Side-chain choices in a nanobody against a PEP/pyruvate-binding domain protein

The target is a PEP/pyruvate-binding domain-containing protein from Tissierellales, and the sequence used here may be just one domain of it. The site is a mostly helical surface with a few loop residues, mixing hydrophobic side chains with charged ones.

Target sequence: MSYKYIKFFNEIKKDDLPVVGGKGANLGEMTGNGLPVPPGFCVTAGAYKDFIHYAELDEVITFLIESLNVDDVEQLNDVSKEIRQKIMEAPILPELEEEIKKSYLDFSKSINMTDPEVAVRSSATAEDLPDASFAGQQDTYLHIRGEKELVNHVKMCWASLWTGRAIYYREKQHFDHFDVLLSDRKSTRL

The binder is a nanobody with this starting sequence: QVKLQESGGGLVQPGESLTLSCAVSVRIRGNFIMGWYRQAPGKQREMVASIASDGSTNYLDSVKGRFTVSRDNTKNTVKLQMNSLKPEDTAIYYCNALLDFKRYELDYWGQGTQVTVSS

Co-folded model of the target and the binder:
């Protein structure tokens, strides 16, 4: 069965940048050149986009951003916290949750492990944007075990798009806040 | 960040009038309720008057006929006209805006303005 929201590392091609982000696309380039790629999978940028739409977050986030003076550190931090909290509390679409669960089980079988620990890493999709760690986005979560914690940390990666530094950067560089998408990668390797 | 700033409070004699104004730092669109609450010392904060995005209003029974809430869309202000003031109207008056974004509500409060009606 094909996945709507998941790409395994061995399926990623270097042309997949809009789907898996810059770090994900590098894995596809390694595979195409015959380099060893660790086992793992990505939750695609389309998952993030569909989450925002399903949770109806776009209007409230737009209002919070429009009301913000980014040069006021206190306002920036308050708006950042509100947006990140709403992302963490918002419902995740059932189809996506099921695909994350299934992909984790399939991945676990492929490495002969039950309930393995994984790292969850962000991968930004916009070519001209700095790496997630440079923009203040949370880049990596370690020691993530089990389906529920994996889903939770996928949401934490999405929330990291809305740190004060990430918001400030996009405002100063005049990027559309919803044009910067995030995928995340899961593997047992760092 | 949305900021609400009240003005127009003060000391008045019974029977006199005051107009409270609430300036909103951004244009508010969509579905909302804006209004005025008051709190006297030792009492719970109570809704005095509200006006919704569709123009509908509600009033505390004890102020009906004396107070009028209104909104000026062009100036981002909400006003409370208070006529025939009584000593029991003495309180801190707070502007409030409750914004509705489907699954989400944003609730904003001003710092308050004192209204004192001397006996």
């Amino acid at each position: 069965m094909s996945y709507k929201y998941i790409k395994f590392f061995n399926e990623i091609k270097k042309d997949d940048l809009p789907v898996v982000g810059g770090k994900g696309a590098n894995l596809g380039e390694m595979t195409g050149n015959g380099l060893p790629v660790p086992p793992g999978f990505c939750v695609t940028a389309g998952a993030y986009k569909d989450f925002i739409h399903y949770a109806e977050l776009d209007e409230v986030i737009t209002f919070l951003i429009e009301s913000l003076n980014v040069d006021d550190v206190e306002q920036l931090n308050d708006v950042s916290k509100e947006i990140r909290q709403k992302i963490m509390e918002a419902p995740i679409l059932p189809e996506l949750e099921e695909e994350i669960k299934k992909s984790y089980l399939d991945f676990s079988k492929s490495i002969n492990m039950t309930d393995p620990e994984v790292a969850v890493r962000s991968s930004a999709t916009a070519e001209d944007l700095p790496d997630a760690s440079f923009a203040g986005q949370q880049d990596t979560y370690l020691h993530i075990r089990g389906e529920k914690e994996l889903v939770n940390h996928v949401k934490m990666c999405w929330a990291s798009l809305w740190t004060g530094r990430a918001i400030y950067y996009r405002e100063k560089q005049h990027f559309d806040h919803f044009d910067v998408l995030l995928s995340d990668r899961k593997s047992t390797r760092l | 960040q949305v900021k609400l700033q009240e003005s127009g409070g003060g000391l008045v004699q019974p029977g006199e009038s005051l107009t409270l104004s609430c300036a909103v730092s951004v244009r508010i669109r969509g579905n909302f309720i804006m209004g005025w609450y008051r709190q006297a010392p030792g009492k719970q904060r109570e809704m005095v008057a509200s006006i919704a995005s569709d123009g509908s209003t509600n009033y505390l029974d004890s102020v009906k006929g004396r107070f009028t809430v209104s909104r000026d869309n062009t100036k981002n202000t909400v006003k409370l006209q208070m006529n025939s003031l009584k000593p029991e109207d003495t309180a801190i008056y707070y502007c409030n805006a409750l914004l509705d974004f489907k699954r989400y509500e944003l609730d904003y409060w001003g710092q308050g303005t004192q209204v004192t009606v001397s006996s």

Residues are numbered sequentially along each chain, not by an antibody scheme. All structures and outcomes below are computational predictions, not measurements.

At the start, the binder engages mainly through CDR3. Its L99, F101 and L106 gather around the target's F63, with the latter two also touching V60. Binder K102, R103 and Y104 meet the target near A55 and E56. Outside CDR3, binder V2 and V26 touch F63, and Q1 hydrogen bonds to the target's S67 and Q75. Each variant is made from, and compared with, the best design so far, called the working design.

In the F101K variant, the binder's predicted hold on the target is much weaker. The phenylalanine in CDR3 lies against the target's E59, V60 and F63, whereas the lysine variant cannot be placed on the target with confidence. A flexible, charged chain is probably a poor substitute for a ring on this largely hydrophobic patch. F101 stays.

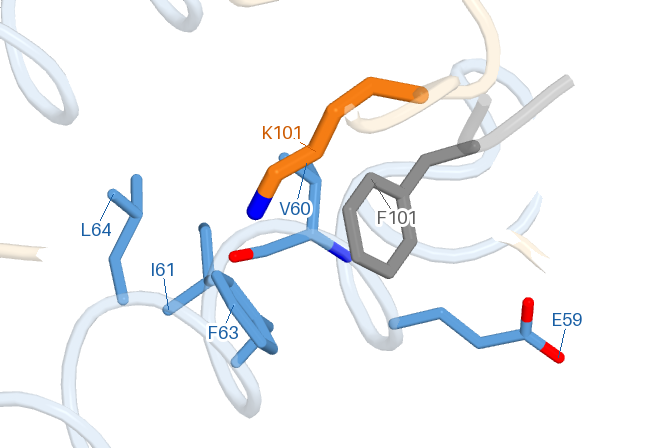
F101K laid onto the earlier design's pose, with the old side chain in gray, the new one in orange, and target residues E59, V60, I61, F63 and L64 in blue. Throughout, dashed lines are the polar contacts of just the one model drawn; the text goes by what most predictions agree on, which may be fewer bonds.

The N58D variant's computed affinity improves over the working design. Binder position 58 is in CDR2, and neither asparagine nor aspartate makes a lasting contact with the target. The replacement adds a negative charge with little change in shape, but the contacts do not explain the gain. D58 is carried forward.

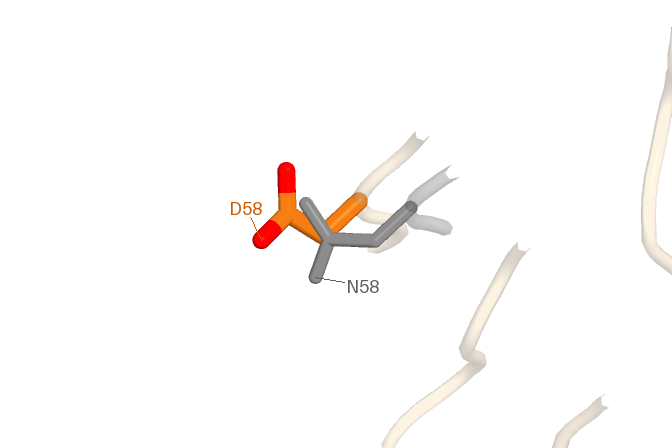
N58D, with no target residue near enough to be drawn.

The binder is next altered by Y104M, and its modelled grip loosens greatly. The tyrosine in CDR3 hydrogen bonds to the backbone of the target's A55 and rests against L57, V60 and K86. With methionine, no reliable binding arrangement emerges. Methionine is hydrophobic but lacks both a flat ring and a hydrogen bond donor in its side chain, and either may matter. Y104 is retained.

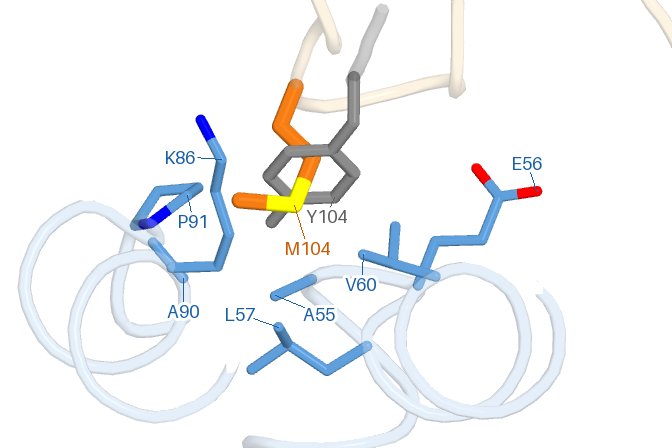
Y104M beside target residues A55, E56, L57, V60, K86, A90 and P91.

As for Y104W, the binder is predicted to bind better. Tryptophan keeps the tyrosine's contacts, adds a hydrogen bond to the backbone of the target's E56, and reaches E89 and A90. Elsewhere, binder Q1 and R103 gain backbone hydrogen bonds, while binder R29 loses a salt bridge with the target's E66. The likely advantage is a broader ring system that covers more surface and can still donate a hydrogen bond. W104 joins the working design.

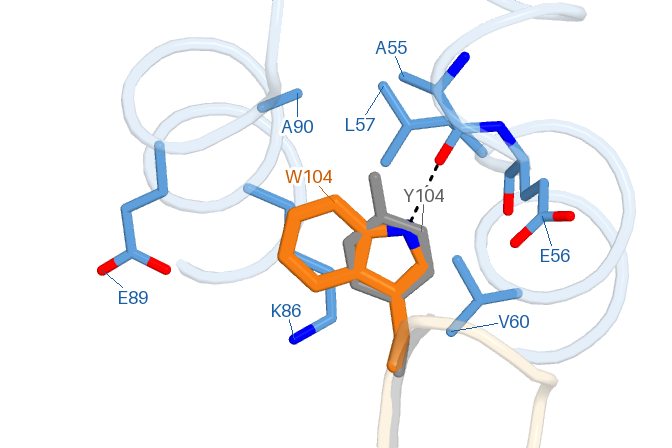
Y104W among target residues A55, E56, L57, V60, K86, E89 and A90.

When D100Y is introduced, predicted binding improves. Although position 100 is in CDR3, neither side chain touches the target consistently. Binder L106 gains contact with the target's E82, and binder R103 loses contact with P91. Removing a negative charge near an acidic surface might help, or the loop might settle differently, but no direct contact accounts for the result. Y100 is kept.

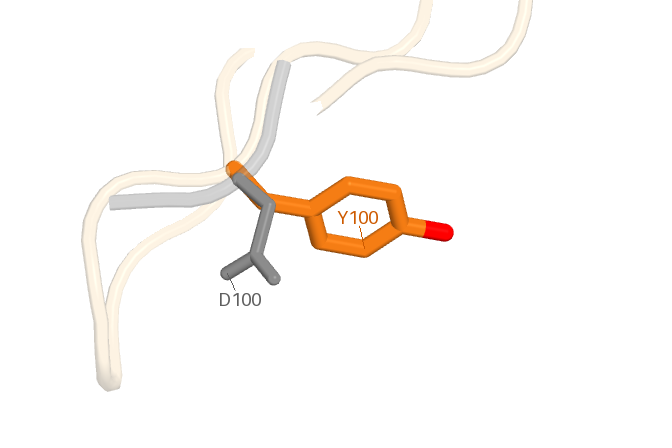
D100Y, with no target residue within drawing range.

Variant Y108S has a lower expected affinity than the working design. The tyrosine, at the end of CDR3, only grazes the target's F63 and L64, and serine makes no stable contact. Binder Q1 also loses hydrogen bonds to S67 and Q75, although other contacts appear, including a salt bridge from binder K3 to the target's D72. The ring may help position the binder's N-terminus, so a lightly contacting residue can still matter. Y108 remains.

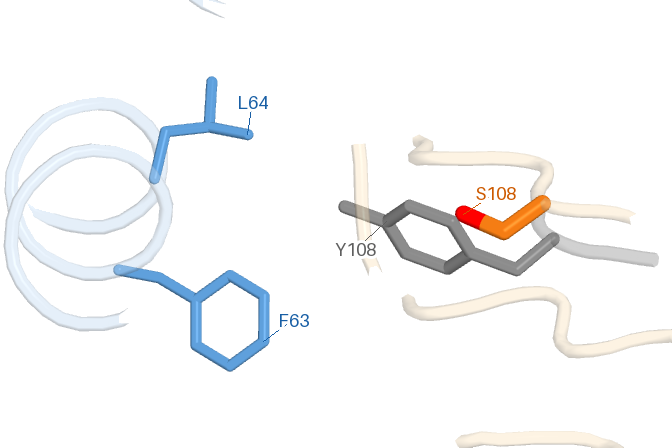
Y108S near target residues F63 and L64.

With F101K, now made in the updated working design, the computed hold on the target is much weaker. This time the lysine can be placed. It touches the target's V60 and F63, but loses the contact with E59 and forms no salt bridge to it. Binder Q1 lets go of S67 and Q75, and new contacts, such as a hydrogen bond from binder Y108 to the target's E82, do not compensate. A nearby acid is evidently not enough to make this position suit a lysine. F101 stays.

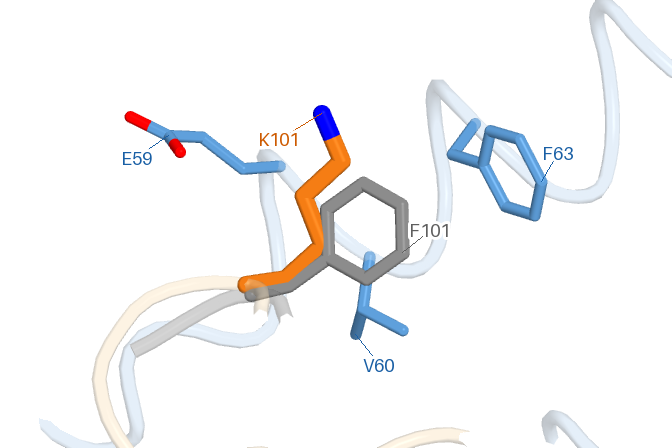
F101K alongside target residues E59, V60 and F63.

The R103V variant's modelled affinity falls far below that of the working design. The arginine in CDR3 forms a salt bridge with the target's E56 and a hydrogen bond to the backbone of A55. Valine still touches E56 but can supply neither interaction. This part of the site appears to call for a long, positively charged hydrogen bond donor. R103 is retained.

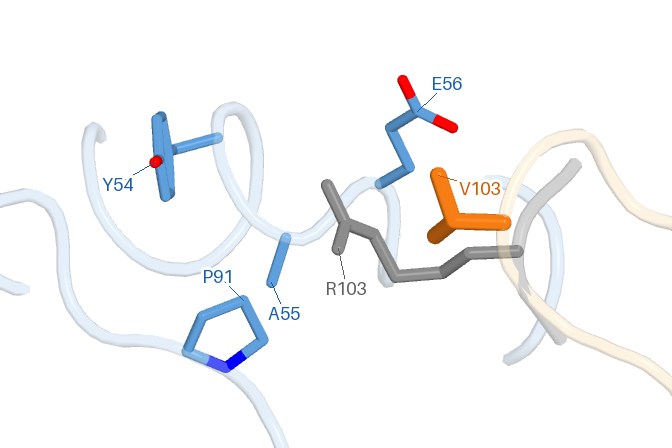
R103V with target residues Y54, A55, E56 and P91.

The binder is then altered by W104Y, which loosens its predicted grip. Tyrosine keeps the hydrogen bond to the target's A55 backbone and the contacts with L57, V60 and K86, but gives up the hydrogen bond to E56 and the reach to E89 and A90. Binder R103 also stops packing against E56. The reversal supports the inference that the larger ring fills this spot better. W104 stays.

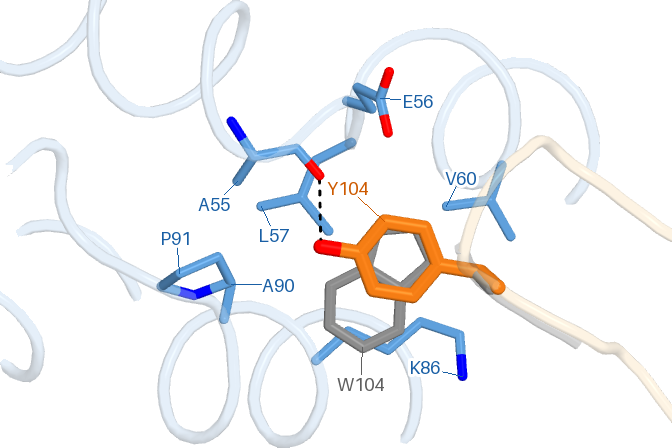
W104Y amid target residues A55, E56, L57, V60, K86, A90 and P91.

As for E105S, the binder is expected to bind better. The glutamate in CDR3 only brushes the target's K86, whereas with serine the binder's backbone hydrogen bonds to that lysine. Since the bond comes from the main chain, the small residue may simply let the loop sit more favorably. Shedding a negative charge near the target's acidic residues could also help. S105 is carried forward.

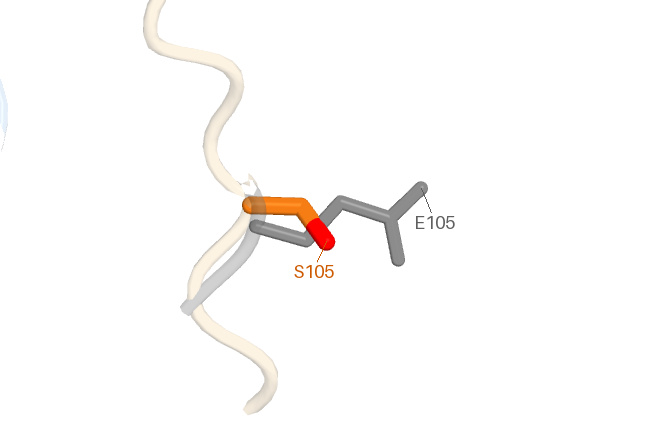
E105S, with no target residue close enough to be shown.

When W104Y is introduced into the design that now carries S105, computed binding is weakened. Tyrosine again lacks the hydrogen bond to the target's E56 and the contacts with E89 and A90. Both neighbors in the binder are affected too, as R103 loses its hydrogen bond to A55 and S105 its bond to K86. Tryptophan may therefore help seat this whole stretch of the loop, and it is kept.

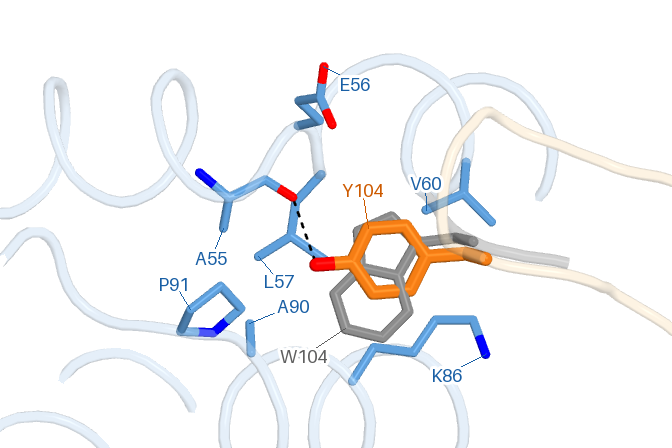
W104Y in the S105 background, with target residues A55, E56, L57, V60, K86, A90 and P91.

Variant L106F has a far lower predicted affinity than the working design. The leucine in CDR3 nestles against the target's V60, F63, L64 and E82. Phenylalanine loses F63 and touches K86 instead. Binder K102 loses its salt bridge with the target's E59, and S105 its bond to K86, while binder V26 and R29 gain contacts. Both side chains are hydrophobic, so the likely problem is that the bulkier, rigid ring fits poorly. L106 remains.

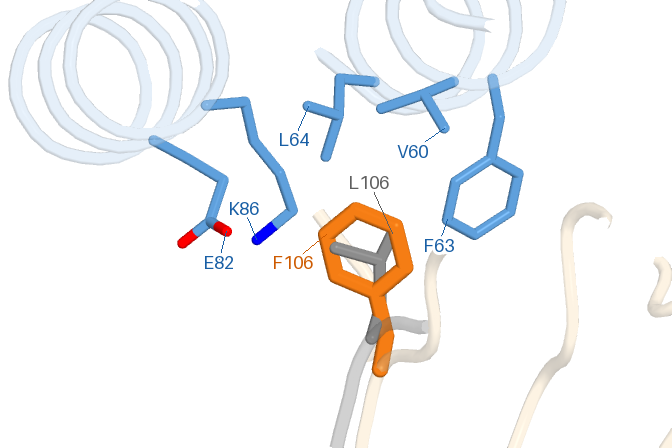
L106F among target residues V60, F63, L64, E82 and K86.

In the L99Y variant, the binder's modelled hold is essentially unchanged. Leucine and tyrosine both lie against the target's F63, suggesting that this CDR3 position has room for a ring. Binder V26 gains contact with the target's S67, while the K102 salt bridge and the S105 hydrogen bond disappear. Those two losses also occur with L106F, so they are unlikely to explain its large drop by themselves. With no clear gain, L99 stays.

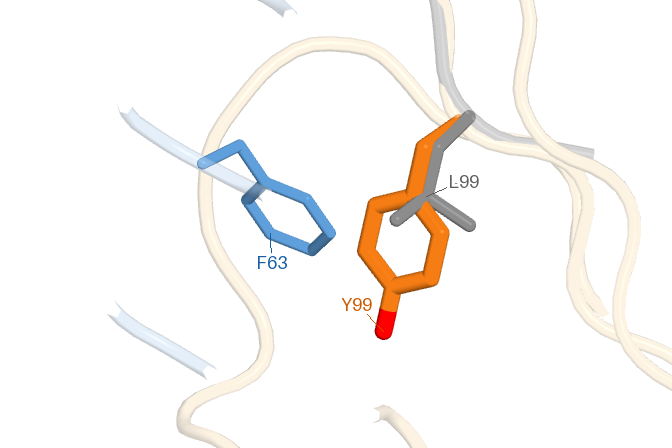
L99Y next to target residue F63.

The L106R variant's computed affinity declines sharply. Arginine forms a salt bridge with the target's E82 but abandons V60, F63 and L64, and binder S105 loses its bond to K86. The new charge pair apparently cannot repay the loss of close hydrophobic packing. L106 is retained.

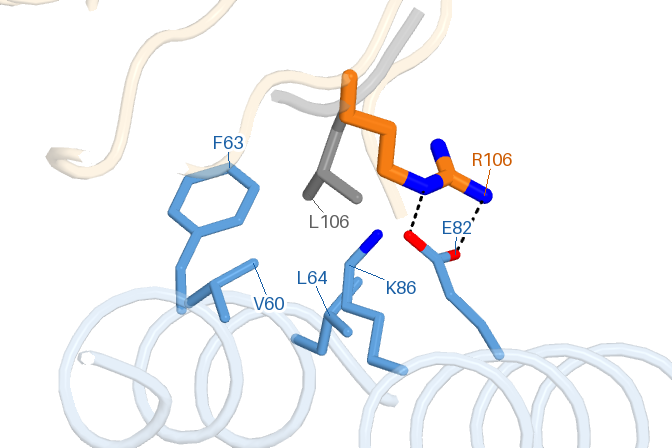
L106R with target residues V60, F63, L64, E82 and K86.

The binder is altered by L106Y, and its predicted grip loosens greatly. Where leucine contacts the target's V60, F63, L64 and E82, the tyrosine variant yields no trustworthy placement, so its contacts cannot be read. Together with phenylalanine and arginine, it suggests that larger side chains do not suit this space. L106 stays.

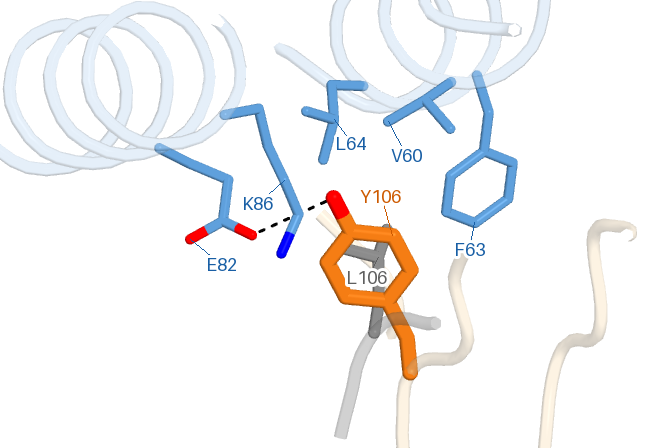
L106Y shown with target residues V60, F63, L64, E82 and K86.

The best design overall is N58D/D100Y/Y104W/E105S. It is predicted to bind far better than the starting nanobody, and its interface is modelled with confidence.

Final sequence: QVKLQESGGGLVQPGESLTLSCAVSVRIRGNFIMGWYRQAPGKQREMVASIASDGSTDYLDSVKGRFTVSRDNTKNTVKLQMNSLKPEDTAIYYCNALLYFKRWSLDYWGQGTQVTVSS

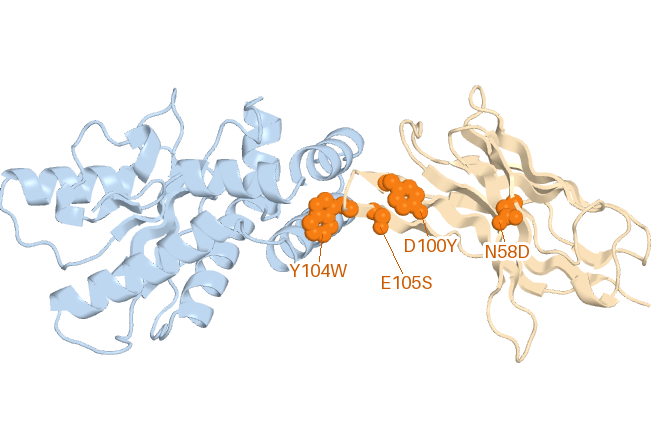
The whole final complex, with the target in pale blue, the binder in pale orange, and side chains that differ from the start as orange spheres.

For this target, the predictions favor a CDR3 that covers the hydrophobic patch around V60, F63 and L64 and hydrogen bonds to the nearby backbone at A55 and E56. Binder positions 101, 103, 104 and 106 carry the interface. They prefer a phenylalanine ring at 101, an arginine at 103 to pair with the target's E56, a broad hydrogen-bonding ring at 104 (tryptophan over tyrosine), and a compact leucine at 106. Around that core, the models favor serine over glutamate at 105 and tyrosine over serine at 108, and accept leucine or tyrosine at 99. Binder D58 and Y100 also help, for reasons the contacts leave unclear. The changes to avoid, by these predictions, are positive charges on the hydrophobic patch at 101 or 106, aromatic bulk at 106, and the loss of hydrogen-bonding side chains at 103 or 104.